# Replacements in a minibinder against a CHC2 zinc finger protein

The target is a CHC2 zinc finger domain-containing protein from Streptosporangiaceae.

Target sequence: MTDNEWETTSFPQYTDQQEAEIIRRSPIVDVARDLGITVADRGDGNFTGVCPWCQPSDFVIYSDEGNWICYGCSESGRDVLILVCKVRELWRADAIQWLEQRLNRQASQ

Starting binder: QRYELLTVPRYFNILVDQIDDPALRAEIREQLDAAKQARDGPQLLLRALRRFRERASARDRPVIDERIALIRLALRERPKGGPVRVLVRIPQ

Every structure and outcome here is a computed prediction, not a laboratory measurement.

## Helices 2 and 4 and the C-terminal loop

Step 1. According to the prediction, the K36N+Q37D variant binds worse than the starting design. In binder helix 2, Lys36 pairs with target Glu89 and rests on Trp91, while Gln37 lies against target Ile82. The variant cannot be placed reliably. Its shorter side chains may not reach these partners, though the replacements cannot be judged separately.

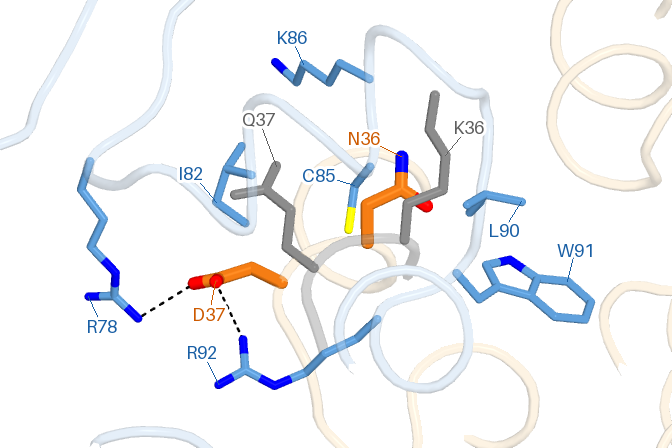
K36N+Q37D near target Ile82, Trp91 and Arg92, with old side chains gray, new ones orange and target residues blue. In every panel, a dashed line is a polar contact in that particular model; the text counts only contacts that most of the models share.

Step 2. The mutant is A35Y+R76M; predicted binding is greatly diminished. Binder Ala35 in helix 2 grazes target Trp91, and Arg76 in helix 4 leans on target Trp6. No dependable arrangement emerges for the variant. Either the added ring or the lost charge could be responsible.

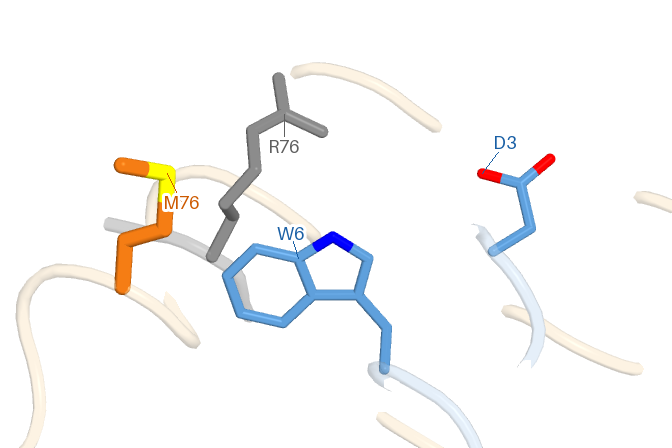
R76M beside target Asp3 and Trp6.

Step 3. Carrying G81N, the binder forms a stronger predicted interaction than the starting design. This loop position keeps its backbone hydrogen bond to target Gln101. Nearby, binder Arg78 and Lys80 gain backbone hydrogen bonds to target Ser10 and Gln97, while Arg50 and Arg72 lose salt bridges to target Glu7 and Asp3. Asparagine is less flexible than glycine and may steady the loop. This variant becomes the working design.

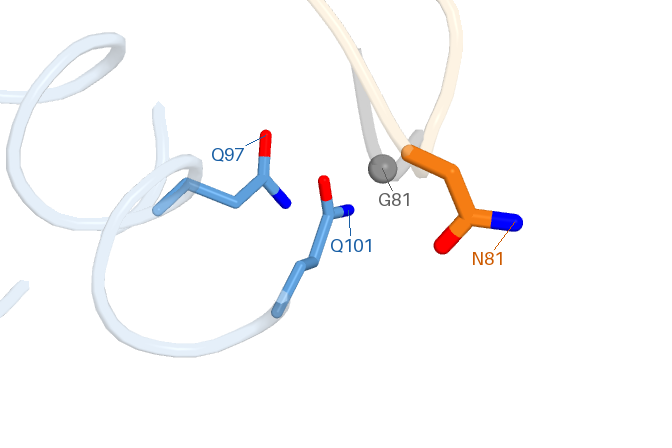
G81N with target Gln97 and Gln101.

## Helices 2 and 3 and their connecting loop

Step 4. Swap in Q37D+Q43R and the binder ends up far weaker in the prediction. Binder position 37 trades its contact with target Ile82 and backbone hydrogen bond to Arg92 for a salt bridge with Arg92. In helix 3, Gln43 rests on target Trp6, whereas Arg43 hydrogen-bonds to the target backbone at Trp6, Glu7 and Thr9. The new polar contacts apparently fail to repay the losses, which include binder Arg78's bond to target Ser10.

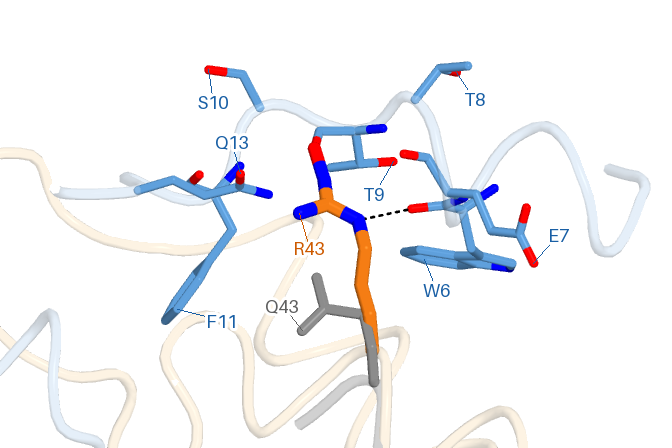
Q43R alongside target Trp6, Glu7 and Thr9.

Step 5. The D40E variant is predicted to bind worse than the working design. Binder Asp40, in the connecting loop, has no lasting partner, while the longer glutamate reaches target Gln13 and hydrogen-bonds to it. Binder Arg72 and Arg78 lose their contacts with target Met1 and Ser10, which may outweigh the gain.

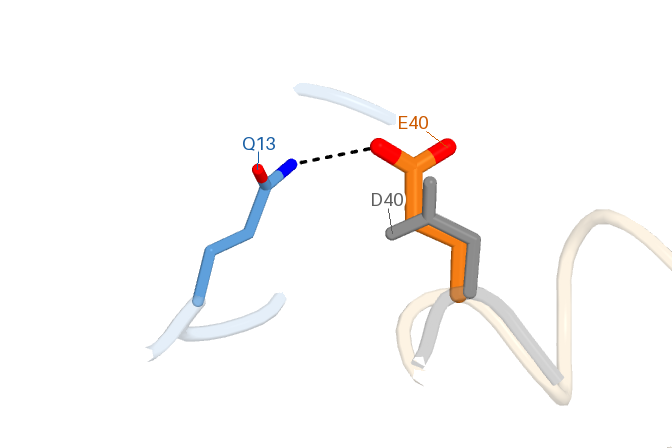
D40E next to target Gln13.

## The binder's N-terminal loop and helix 1

Step 6. For mutant T7I, computed binding is sharply diminished. Binder Thr7, in the loop before helix 1, hydrogen-bonds to the backbone of target Glu89 and touches Leu90. Isoleucine leaves the binding arrangement uncertain. It is branched like threonine but larger and lacks the hydroxyl, suggesting that a small hydrogen-bonding group matters here.

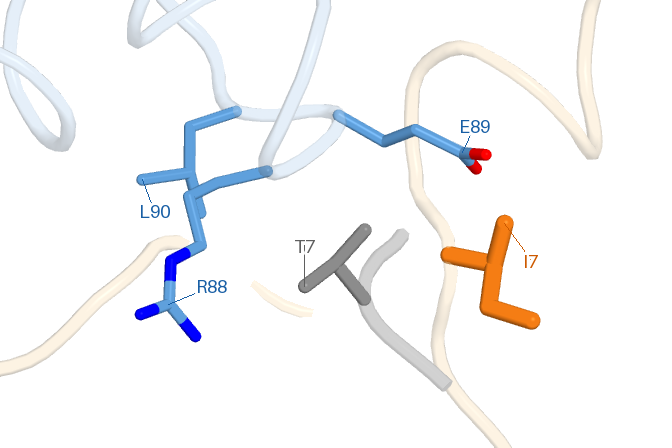
T7I near target Arg88, Glu89 and Leu90.

Step 7. With P9R, the modelled interaction is far weaker than that of the working design. Binder Pro9 in helix 1 nestles against target Glu89, Leu90 and Trp91. The arginine variant has no trustworthy placement, despite the nearby acid. A long, charged chain probably cannot reproduce the fit of the compact ring.

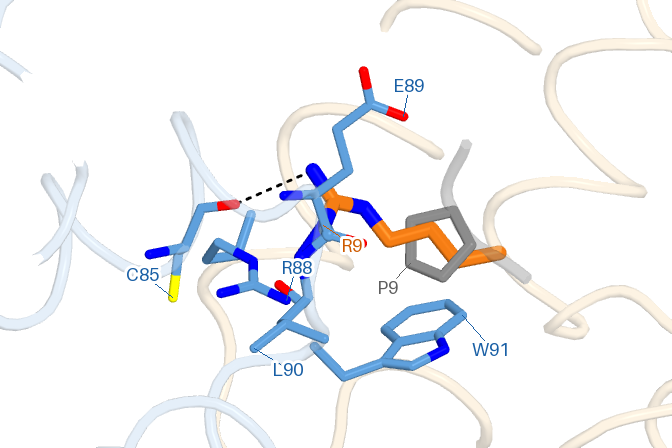
P9R facing target Glu89, Leu90 and Trp91.

## The helical faces around target Trp6 and Trp91

Step 8. Swap in L46A and the binder is expected to bind much like the working design. Leucine and alanine at this helix 3 position both touch target Trp6, and binder Arg50 and Arg72 now join in against that ring. They may compensate for the lost bulk. The working design keeps Leu46.

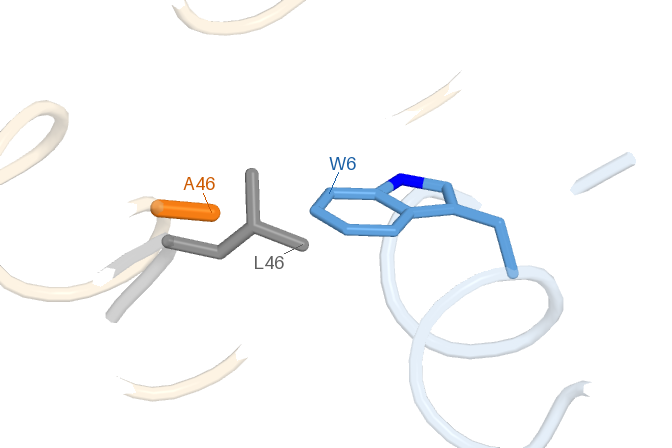
L46A beside target Trp6.

Step 9. According to the prediction, L32F+R47A binds far worse than the working design. In binder helix 2, Phe32 contacts target Trp91 as leucine does, while in helix 3, Ala47 gives up arginine's salt bridge to target Asp3. The binder's C-terminal loop also loses backbone bonds to target Ser10 and Gln97. The larger ring may disturb the fit, but its effect is not isolated.

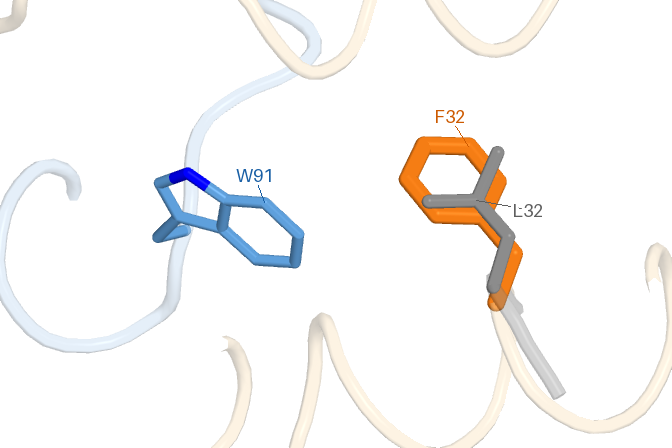
L32F with target Trp91.

Step 10. The mutant is Q37Y; predicted binding is diminished. Binder Tyr37 retains glutamine's contacts with target Ile82 and Arg92 and extends over Cys85 and Lys86. However, the binder shifts, and its Arg78 and Gly82 lose backbone bonds to target Ser10 and Gln97. Accommodating the ring seems to cost contacts elsewhere.

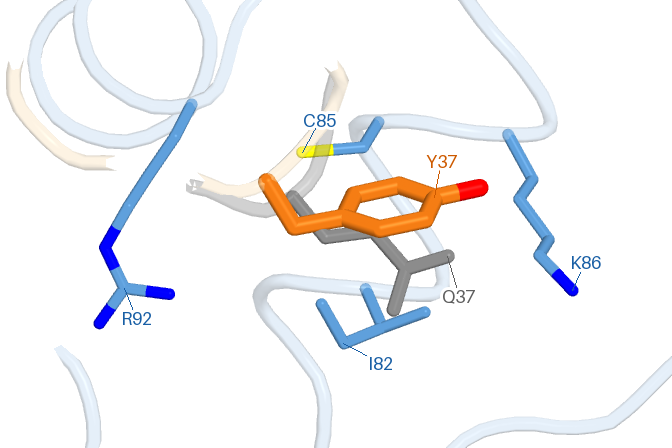
Q37Y among target Ile82, Cys85, Lys86 and Arg92.

Step 11. Carrying R47K, the binder forms a predicted interaction that roughly matches the working design's. Lysine keeps the charge but loses the salt bridge to target Asp3, which binder Arg72 takes over as it leaves target Met1. The bridge from position 47 therefore looks replaceable. R47K is not carried forward.

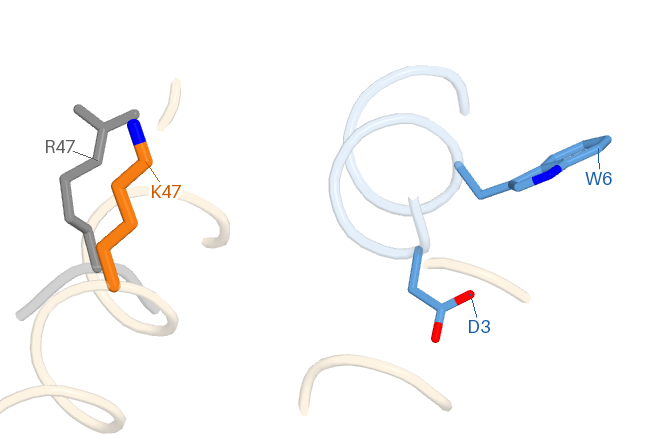
R47K near target Asp3 and Trp6.

Step 12. Swap in P42K+K80D and the binder ends up much weaker in the prediction. Binder Pro42 in helix 3 sits against target Phe11 and Trp91, and loop residue Lys80 has a backbone hydrogen bond to target Gln97. The variant's position is unresolved. A charge between those aromatic rings is plausibly costly, although the loop's charge reversal may contribute.

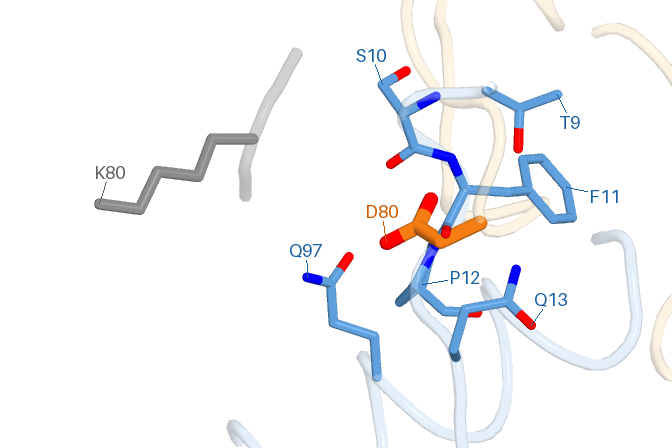
K80D, with the variant laid onto the earlier design's pose, near target Ser10, Pro12 and Gln97.

## Helices 1, 2 and 4

Step 13. The R72H+L75I variant is predicted to bind better than the working design. In binder helix 4, Arg72 touches target Met1 and pairs with Glu5, whereas His72 has no persistent partner. Binder Leu75 lies on target Thr9, while Ile75 meets target Trp6 and makes a backbone hydrogen bond to Ser10, as binder Arg78 loses its own. Nonpolar contact with the tryptophan may help, but neither replacement is tested alone. Both enter the working design.

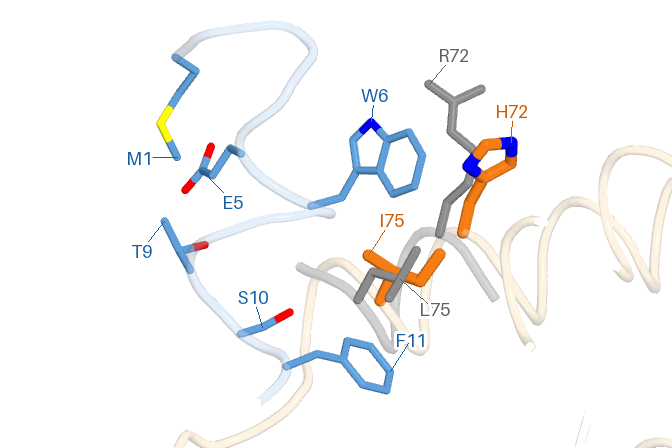
R72H+L75I with target Met1, Glu5, Trp6, Thr9 and Ser10.

Step 14. For mutant P9W+R10V, modelled binding is greatly diminished. In binder helix 1, the pair removes both Pro9's fit against target Glu89, Leu90 and Trp91 and Arg10's salt bridge to Glu89. No reliable complex results. Tryptophan may be too large for the site, and valine cannot pair with an acid.

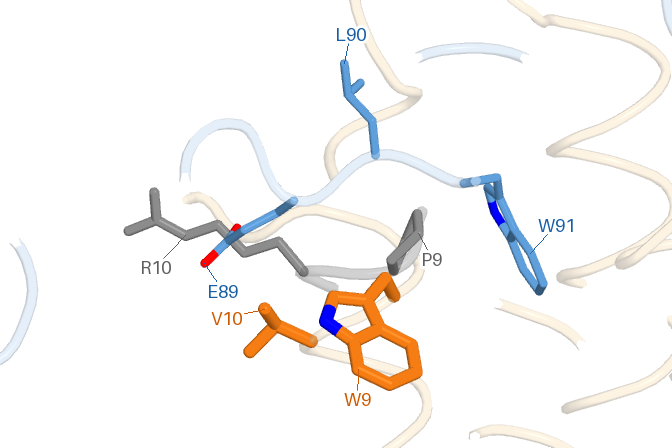
P9W+R10V beside target Glu89, Leu90 and Trp91.

Step 15. With D33Q+A35Y, the computed interaction is far weaker than the working design's. In binder helix 2, neutral Gln33 loses aspartate's faint contact with target Lys86, and Tyr35 only brushes target Trp91, as alanine does. Binder Arg78 loses a hydrogen bond to the backbone of target Ser10. Tyr35 is shared with step 2, which casts suspicion on its bulk without isolating it.

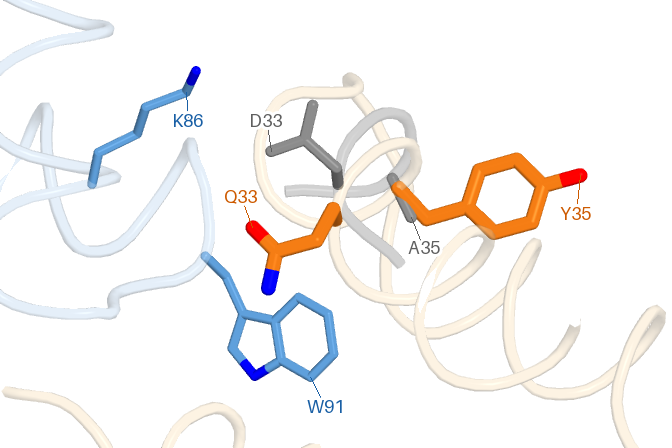
D33Q+A35Y near target Lys86 and Trp91.

Step 16. Swap in K36M+D40E and the result is a stronger predicted binder. In the working design, Lys36 now offers only a backbone hydrogen bond with target Arg92. Met36 keeps that bond and lays its nonpolar chain against target Glu89 and Trp91. Binder Glu40 reaches target Trp6, where aspartate has no stable contact, and binder Ile71 meets target Trp91. D40E alone is unfavorable in step 5, which points toward methionine, although the background has since changed. Both replacements are kept.

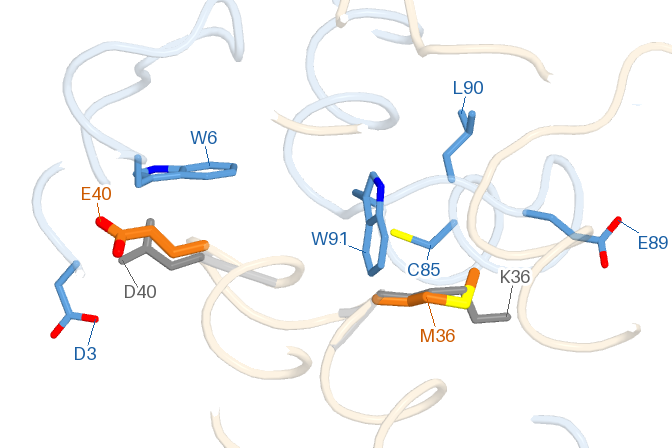
K36M+D40E with target Trp6, Glu89 and Trp91.

Step 17. According to the prediction, V8M+H72Y binds worse than the working design. Binder position 8 in helix 1 skims target Trp91 with either side chain, and Tyr72 just reaches target Glu5, where histidine has no regular contact. These marginal contacts explain little, though binder Ile71's departure from target Trp91 may matter.

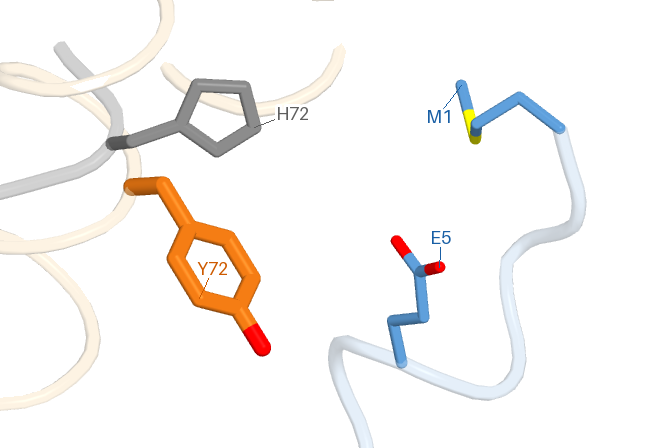
H72Y near target Met1 and Glu5.

Step 18. The mutant is A35V; predicted binding is sharply diminished. Alanine and valine both make only glancing contact with target Trp91, so the contacts do not explain the drop. Together with the tyrosine variants, this suggests that binder position 35 has little room for anything larger than alanine.

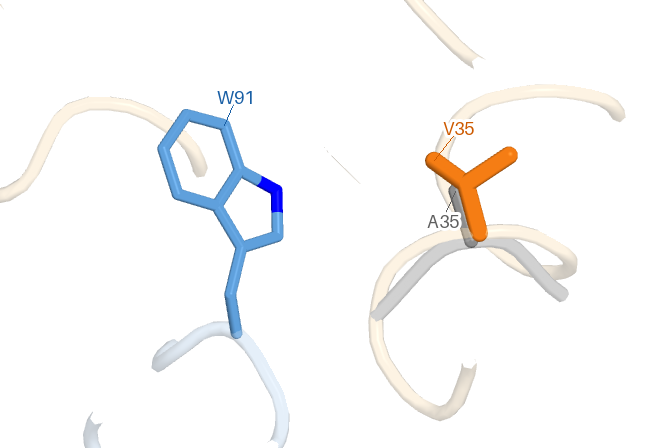
A35V beside target Trp91.

## The whole interface

The best design comes from step 16 and carries K36M+D40E+R72H+L75I+G81N. It is predicted to bind far better than the start, with a confidently modelled interface.

Final binder: QRYELLTVPRYFNILVDQIDDPALRAEIREQLDAAMQAREGPQLLLRALRRFRERASARDRPVIDERIALIHLAIRERPKNGPVRVLVRIPQ

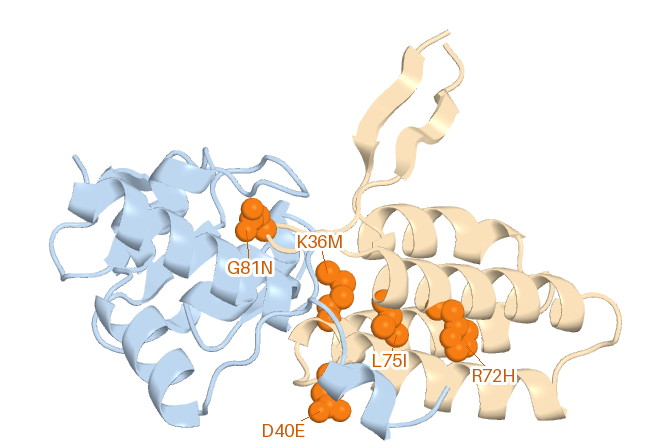
The final complex, with the target pale blue, the binder pale orange and side chains that differ from the start as orange spheres.

The predictions favor a close-fitting nonpolar surround for target Trp91, supplied by binder Pro9, Leu32, Met36, Pro42, Leu45 and Ile71. Binder Pro42 also covers target Phe11 and joins Glu40 and Gln43 against target Trp6.

Around this core, they favor matched polar groups: binder Thr7 and Arg10 for target Glu89, Asp33 for target Lys86, Gln37 for target Ile82 and Arg92, and Arg39 for target Asp16 and Glu19. In the binder's C-terminal loop, Arg78 pairs with target Asp94, backbone hydrogen bonds reach target Ser10, Gln97 and Gln101, and asparagine is preferred to glycine at position 81. Binder His72 and Ile75 are favored as a pair, while alanine at 46 or lysine at 47 is tolerated.

The predictions argue against enlarging binder Ala35, making Thr7 nonpolar, or putting large or charged residues in place of Pro9 or Gln37. Paired replacements suggest similar caution at Leu32 and Pro42. An added local contact is not enough if the rest of the binder loses its fit.